Interviewer: How does a nanobody grip exposed methionine, isoleucine and phenylalanine side chains surrounded by charged, mostly acidic, neighbours? That is the problem posed by this site on the Stage 0 sporulation protein A homolog from Eubacteriales.

The target: MRILIAEDDYVNRRFLFKFFSQYGDCDMVVNGEEAVQAFMFSVEEKDPYDVVCLDIMMPKLDGLKALKMINSIEKEKQITYENLSKKFVITALDNAKDVQNAFELGCEVYVTKPINTDKLIEVMKKLNLDIDDKK

The starting nanobody: QWQLVESGGGLVQAGGSLRLSCTASGFTYIPPAMGWYRQTAGNEREWVALISRRGIETYADSVKGRFTISRDNAKNTVYLQMNSLKPEDTAVYYCTAIRRISRAHGVTYWGQGTPVTVSS

The predicted pose of the binder on its target:
């Protein structure tokens, strides 16, 4: 399982990496521009990410814009539903419009800051990923 | 030294078309991705389009259906065909080329920019 983590905050990024590295290969990027680049490279090499985590608030290109561009790549390549990346976003509380926009763009789950292990276990369950299936 | 030279900017009436081009020089290999950004006065730069070496394209919502990105790998040149232009498309347009440094990371090189003005 390949996982892309896009988070500009060092503490949150390391926490996500430590958690998700138990389940697959993780790549970490720090802004939306890098997230779209990494995703495009993965599709071009025919080894796409299975899970994409996007913080909505990132420099250069925010997480919603990155999600739109990633969706554009998947739609243009006619990726089947079972092969679409599973997406979740990290958000500050109280931004209901951004959360709604993320769901309209195919995000399956959101996580509010601050992040912790219990919230990430809930993400695994909501993405239908086996929390006991550590590598 | 990697250099990016844009051309094709200018003044055009709303509803009109322009074609931007950008040639990357100083490379010994084909950039894995090339693209276009734009910046309006008082705003952050906005990603417009990106195209991979194999032709995977992605577009910002604001230009989807109106703009088409393409590239010629033999010439290390990227193009942006801009149709149905609107006054809000007025910006300085920057060419980009990406050098890959690892599986997930690239370095973005930038052109000097070419101004585009769309009059109403």
């Amino acid at each position: 399982m390949r996982i892309l983590i896009a988070e500009d905050d060092y503490v949150n990024r390391r926490f996500l990496f430590k958690f998700f590295s138990q389940y697959g290969d993780c790549d970490m990027v720090v802004n939306g521009e890098e997230a779209v680049q990494a995703f495009m490279f993965s599709v071009e090499e025919k080894d796409p990410y299975d899970v994409v985590c996007l913080d909505i608030m990132m420099p250069k290109l925010d997480g919603l814009k990155a999600l739109k561009m990633i969706n554009s790549i998947e739609k243009e390549k006619q990726i089947t539903y079972e092969n679409l990346s599973k997406k979740f976003v990290i958000t500050a509380l109280d931004n209901a419009k951004d959360v709604q926009n993320a769901f309209e763009l195919g995000c399956e789950v959101y996580v509010t800051k601050p992040i912790n292990t219990d919230k990430l276990i809930e993400v695994m369950k909501k993405l239908n990923l086996d929390i006991d299936d550590k590598k | 030294q990697w250099q990016l030279v844009e051309s094709g900017g200018g003044l055009v009436q709303a509803g009109g078309s322009l074609r931007l081009s950008c040639t990357a020089s100083g490379f010994t290999y084909i950039p894995p991705a090339m693209g276009w950004y734009r910046q309006t006065a008082g705003n952050e730069r906005e990603w417009v389009a990106l195209i991979s070496r194999r032709g995977i394209e992605t577009y910002a919502d604001s230009v989807k259906g109106r703009f088409t990105i393409s590239r010629d790998n033999a010439k290390n040149t990227v193009y942006l065909q801009m149709n149905s232009l609107k006054p809000e498309d007025t910006a300085v347009y920057y060419c980009t080329a990406i050098r890959r440094i690892s599986r997930a990371h690239g370095v973005t090189y930038w052109g000097q920019g070419t101004p585009v003005t769309v009059s109403s």

Designer: Structures and outcomes alike are computed here, with nothing measured in a lab. Each round mutates the incumbent, the best design so far. Numbering runs sequentially along each chain, and residues are the binder's unless I call them the target's.

Interviewer: Which binds more tightly, R103→K + G106→R or the start?

Designer: The start is predicted to, by far. In CDR3, R103 forms a salt bridge with target D27, and G106 grazes target Q37. The variant cannot be placed reliably, so its contacts offer no explanation.

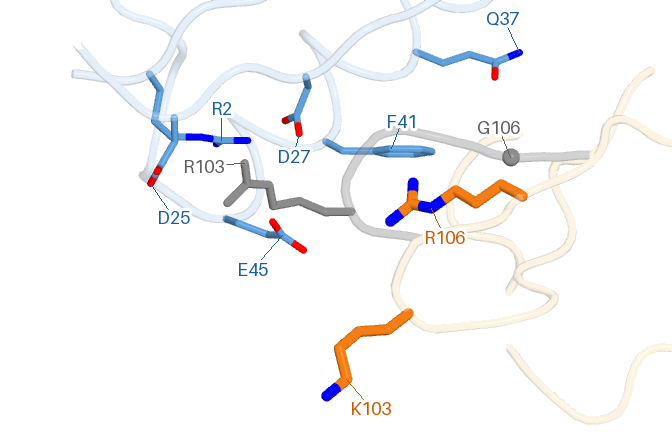
R103→K + G106→R overlaid on the earlier pose near target D27 and Q37, with old side chains gray, new ones orange and target residues blue. Throughout, dashed lines are the polar contacts of just the one model drawn; the text counts only contacts that most of the models share.

Interviewer: Does R103→Y + G106→H weaken or strengthen the grip?

Designer: Neither: predicted grip is essentially unchanged, and the start stays. The pose differs, though. Y103 lies against target E74, K75, Q78 and I79, and H106 hydrogen-bonds to the backbone of target E104, so this says little about the original site.

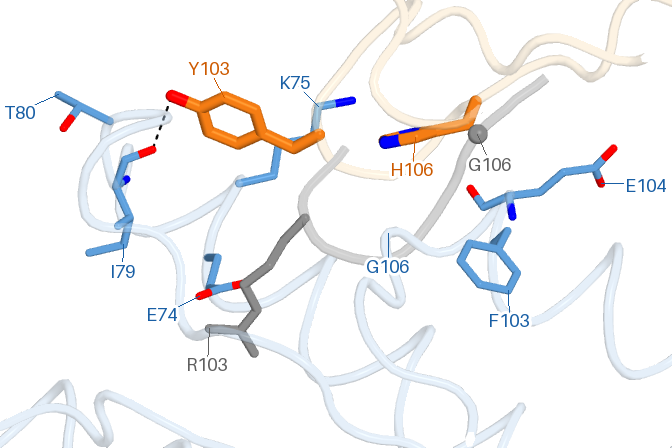
R103→Y + G106→H near target I79 and E104, with the old binder overlaid on the new pose.

Interviewer: Should I expect I56→N + T58→Y + R103→N to change binding?

Designer: Yes, much for the worse in the prediction, leaving no dependable pose. In CDR2, I56 and T58 cover target V43, M69 and I73. Disturbing that hydrophobic cover could hurt, as could losing the R103 salt bridge.

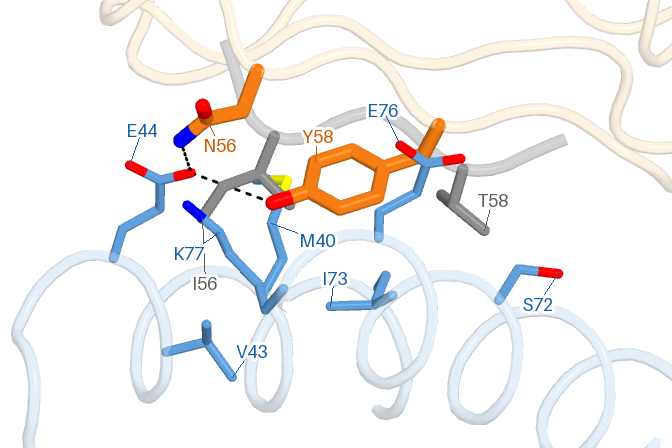
I56→N + T58→Y near target V43, I73 and K77.

Interviewer: Is E57→H + R100→Y + H105→W tolerated?

Designer: No, predicted affinity collapses, and placement is uncertain. Tyrosine cannot keep R100's salt bridge to target E45, and tryptophan may not fit where H105 hydrogen-bonds to the backbone of target M28.

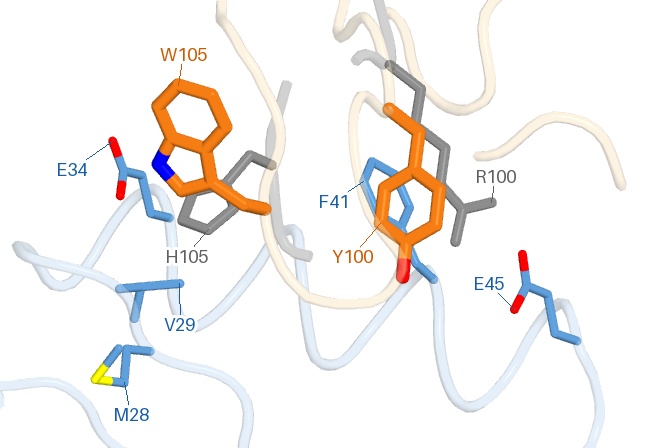
R100→Y + H105→W near target M28, F41 and E45.

Interviewer: Is I98→R + G106→H bad news?

Designer: Yes, modelled binding suffers badly, with no clear pose. I98 rests on target Q37 and G106 skims it, so two larger polar side chains might crowd that helix.

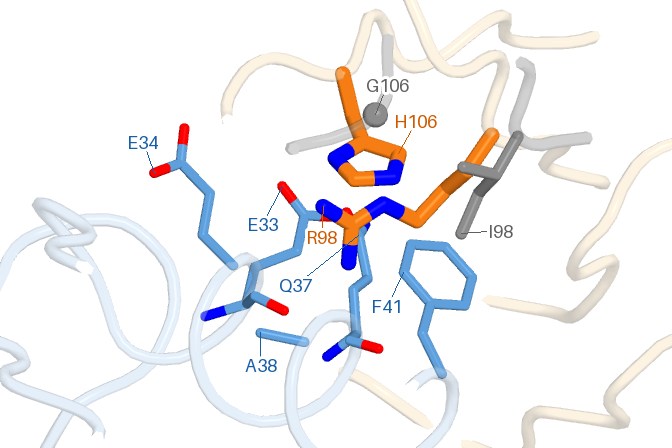
I98→R + G106→H overlaid on the earlier pose near target Q37 and F41.

Interviewer: Which holds tighter, R53→E + R54→S + R100→E or the incumbent?

Designer: The incumbent, by a wide predicted margin. These arginines face target E44 and E45. The variant's geometry is unresolved, but glutamates there would plausibly be repelled.

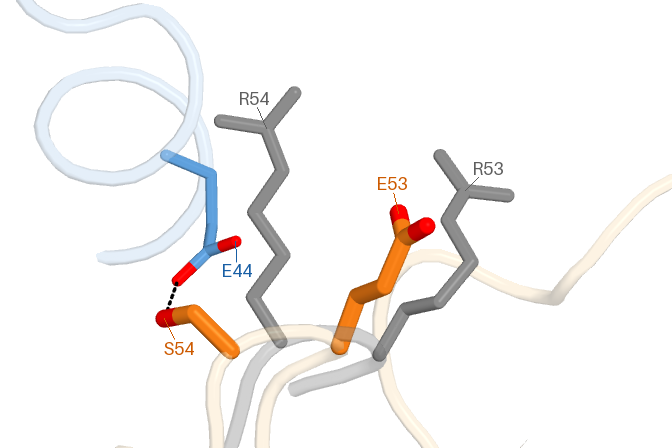
R53→E + R54→S near target E44.

Interviewer: Does R100→Y + T108→L strengthen or weaken the hold?

Designer: It greatly weakens the computed hold, and no reliable arrangement emerges. The new side chains cannot reproduce R100's salt bridge or T108's hydrogen bond to target Q37, and either loss could matter.

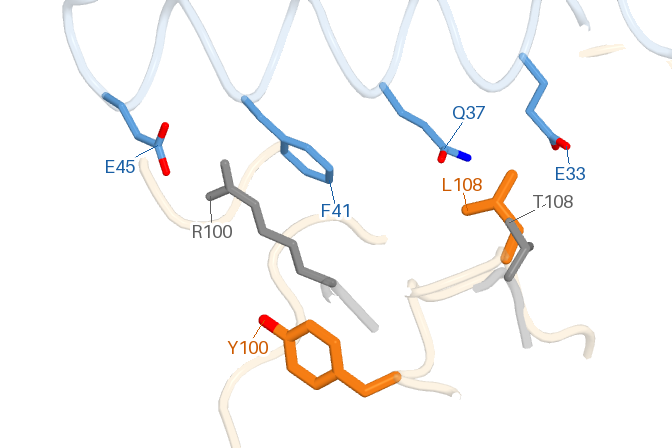
R100→Y + T108→L overlaid on the earlier pose near target Q37 and E45.

Interviewer: Will E57→A + T58→I leave binding intact or change it?

Designer: Predicted binding improves, making this the incumbent. Alanine removes a negative charge beside target E76, probably easing repulsion. I58 gives up threonine's hydrogen bond to the backbone of target M69, but nestles against target M69, S72 and I73, a largely nonpolar patch. Elsewhere, I98 gains contact with target F41. Neither mutation can take sole credit.

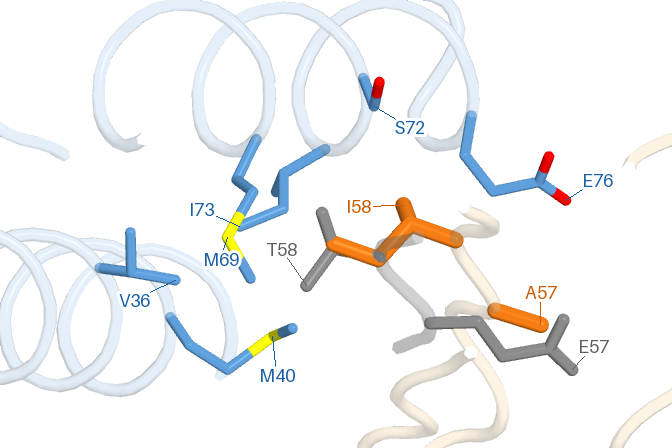
E57→A + T58→I near target M69, S72, I73 and E76.

Interviewer: Does affinity survive R100→D + G106→L?

Designer: No, it is predicted to fall sharply, without a trustworthy pose. Aspartate would put an acid near target E45, and leucine may need room that glycine does not.

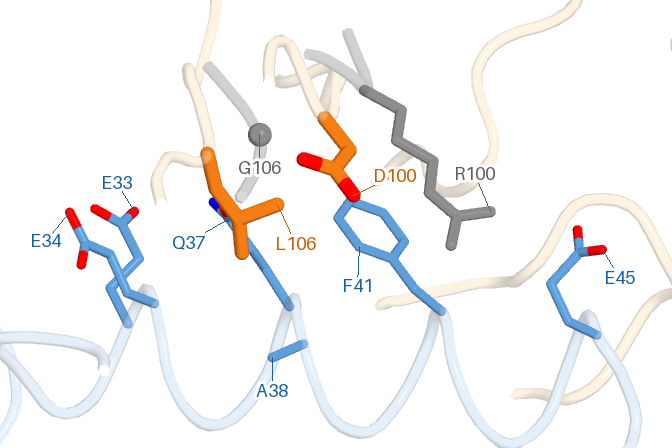
R100→D + G106→L overlaid on the earlier pose near target Q37, F41 and E45.

Interviewer: Is R54→N + R100→Q bad news?

Designer: No, predicted binding rises, and both carry forward. Salt bridges to target E44 and E45 go, but N54 and Q100 hydrogen-bond to those respective acids, and Q100 still leans on target F41. Neutral amides apparently suffice, and removing R54's charge from beside target K46 may help.

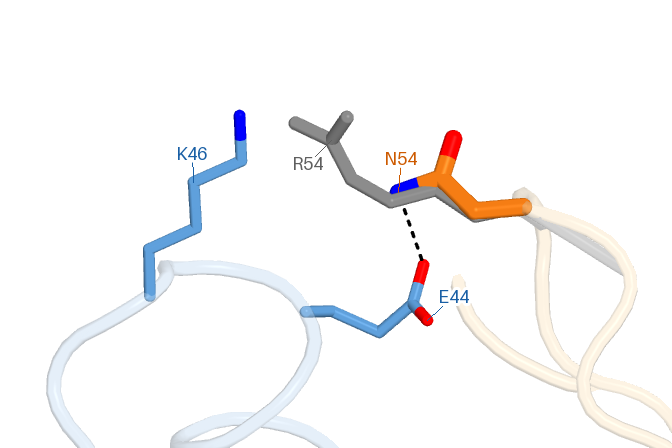
R54→N near target E44 and K46.

Interviewer: Compare I98→E + Q100→Y with the incumbent: which binds better?

Designer: The incumbent is predicted to, by far; the variant has no settled placement. Glutamate seems ill suited to I98's seat on target Q37 and F41, and tyrosine may disrupt Q100's hydrogen bond.

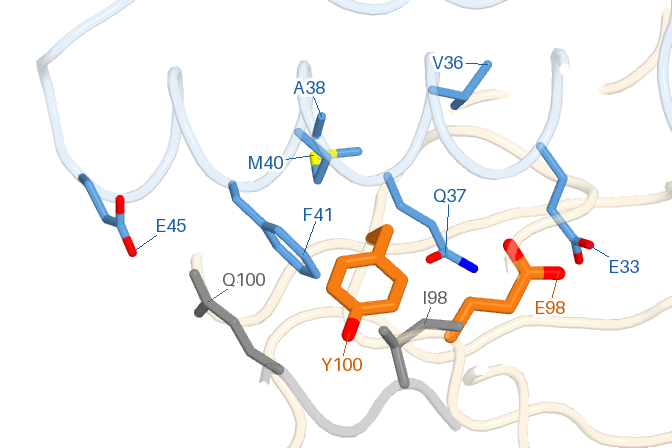
I98→E + Q100→Y overlaid on the earlier pose near target Q37, F41 and E45.

Interviewer: Does Q100→F + A104→H loosen or tighten the grip?

Designer: It loosens the modelled grip severely, leaving the pose doubtful. Phenylalanine's ring cannot replace the hydrogen bond to target E45, and histidine may be too large where A104 meets target D27.

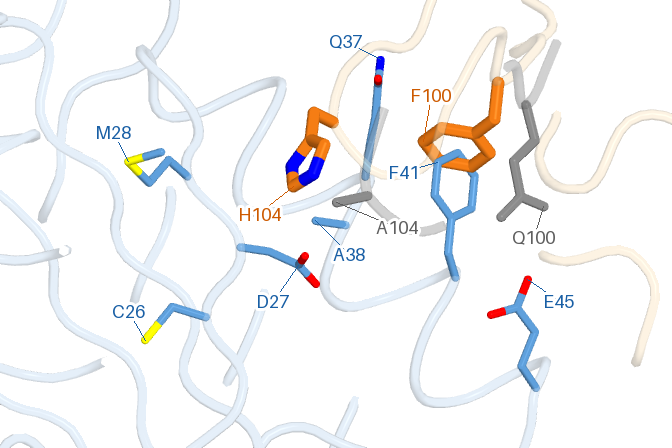
Q100→F + A104→H overlaid on the earlier pose near target D27, F41 and E45.

Interviewer: Should R53→Y + I56→K + R103→K alter binding?

Designer: Yes, it is expected to be far weaker, with no credible pose. Lysine at 56 would bring charge against target I73 and K77, while lysine at 103 may not match arginine's bridges to target D25 and D27.

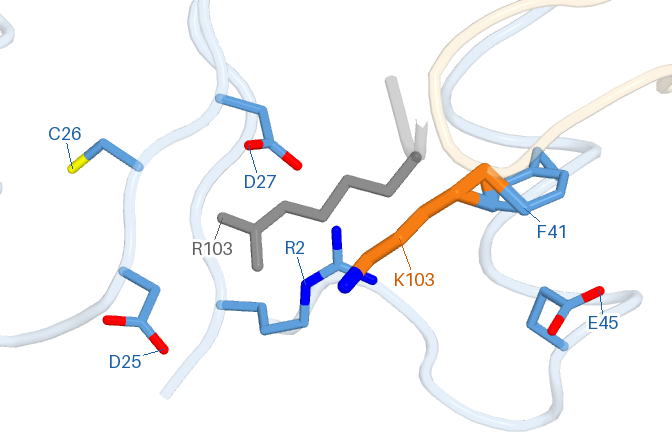
R103→K near target R2, D25 and D27.

Interviewer: Is P32→E + R53→G tolerated?

Designer: Yes, with computed affinity about unchanged, so the incumbent stays. In CDR1, E32 touches target F41 as proline does, and position 53 only brushes target E44 either way. Both positions seem permissive here.

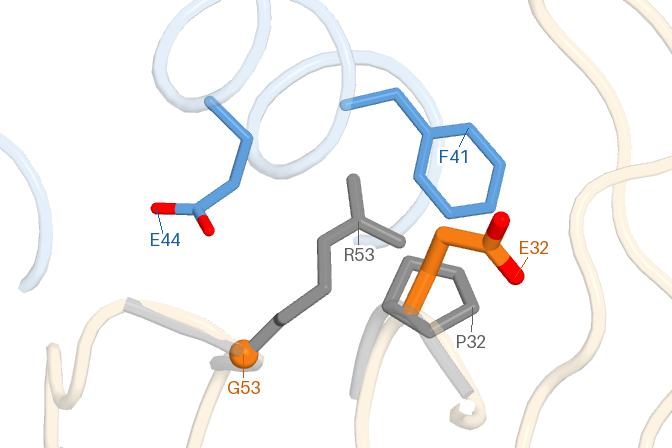
P32→E + R53→G near target F41 and E44.

Interviewer: Does R53→S + S102→G hurt?

Designer: Yes, predicted binding suffers. S53 gains a hydrogen bond to target E44, but H105 loses its bond to target M28. Position 102 hardly reaches target F41 in either design; glycine might loosen CDR3, though the contacts don't settle it.

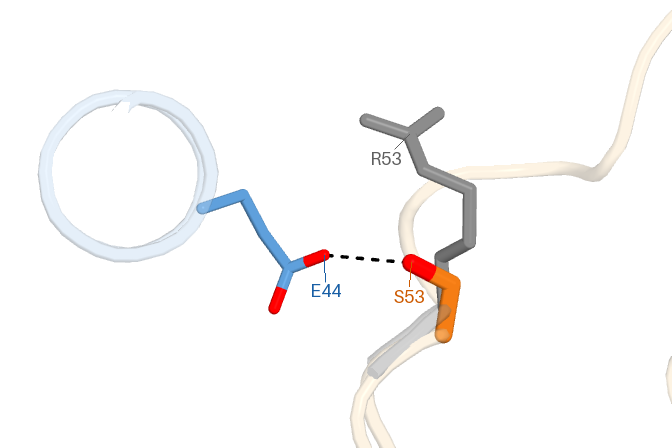
R53→S near target E44.

Interviewer: Which binds more tightly, S52→N + R53→K or the incumbent?

Designer: The prediction strongly favors the incumbent. K53 gains a salt bridge to target E44, but positions 52 and 54 both lose their hydrogen bonds and packing there, which probably outweighs it.

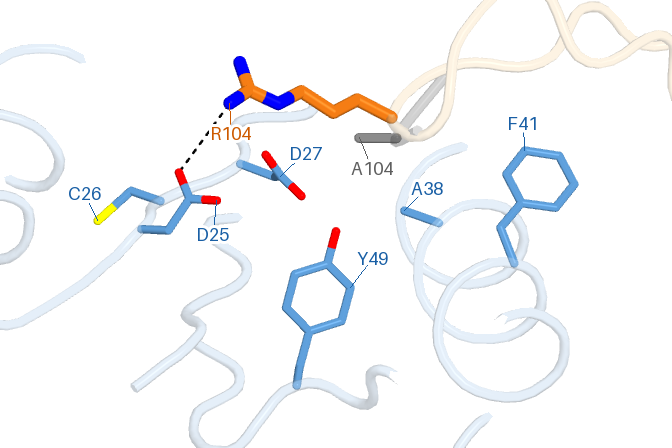
A104→R near target D25, D27 and F41, from the round described next.

Interviewer: And L50→F + I56→T + A104→R, which comes just before that round on the same incumbent: does it weaken or strengthen the grip?

Designer: It greatly weakens the predicted grip, and no firm pose remains. L50 sits on target M40 and A104 on target D27, where larger residues may clash, while threonine offers target I73 less hydrophobic surface. Neither this nor S52→N + R53→K carries forward.

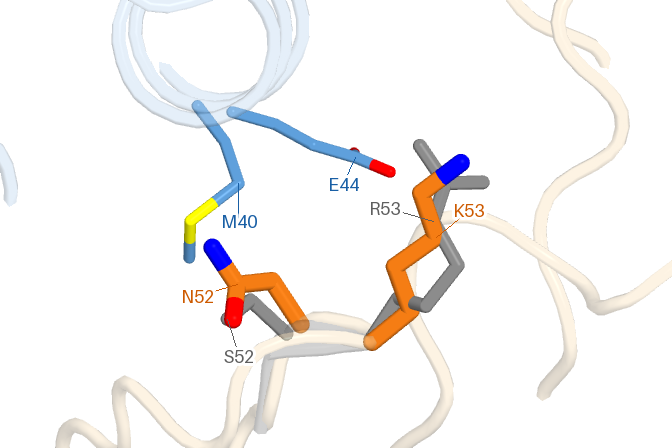
S52→N + R53→K near target M40 and E44.

Interviewer: Will S52→L + N54→S + H105→R leave binding intact or change it?

Designer: Predicted binding improves, and all three are kept. L52 loses serine's hydrogen bond but lies against target M40 and E44, while S54 bonds to target E44 through both backbone and side chain. A33 also gains contact with target M40. R105 loses histidine's bond to target M28, so better burial of target M40 may be compensating.

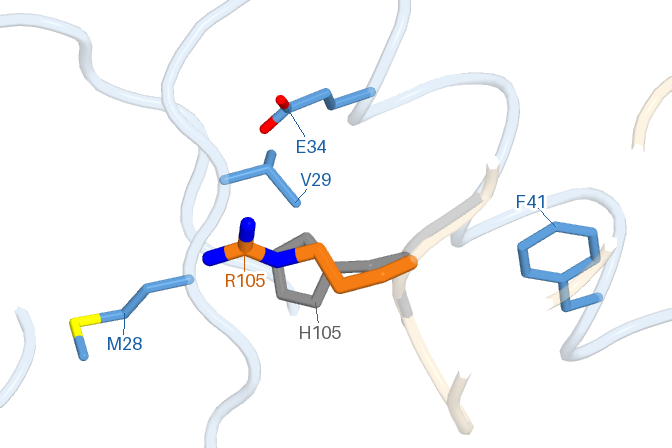
H105→R near target M28, E34 and F41.

Interviewer: Which design is best overall?

Designer: The one carrying S52→L + R54→S + E57→A + T58→I + R100→Q + H105→R. It is predicted to bind far better than the start, with a confidently modelled interface.

Its sequence: QWQLVESGGGLVQAGGSLRLSCTASGFTYIPPAMGWYRQTAGNEREWVALILRSGIAIYADSVKGRFTISRDNAKNTVYLQMNSLKPEDTAVYYCTAIRQISRARGVTYWGQGTPVTVSS

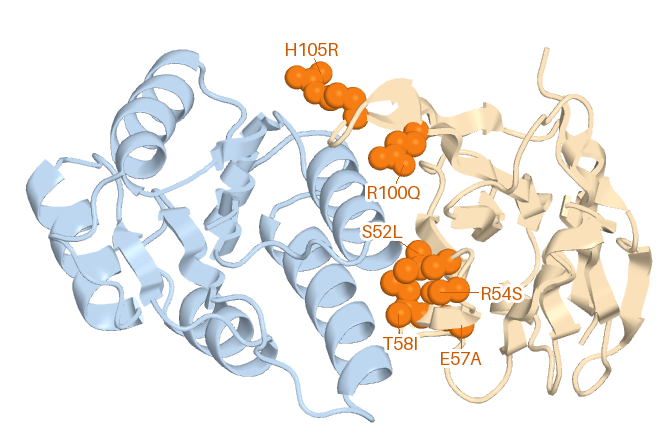
The final complex, with the target pale blue, the binder pale orange and side chains that differ from the start as orange spheres.

Interviewer: What does this target want from a binder?

Designer: The predictions favor aliphatic side chains over its helices: L50 and L52 on target M40, I56 and I58 around target I73, and I98 on target Q37 and F41. They favor neutral hydrogen bonders alongside, with S54, Q100 and T108 meeting target E44, E45 and Q37. Salt bridges persist from D61 and R103 to target K68 and D27.

They disfavor variants with aromatic or acidic residues at 100, polar or charged ones at 56 or 98, or bulk at 104, and an acid facing target E76 seems best avoided. Every round combines mutations, so these single-position preferences remain inferences.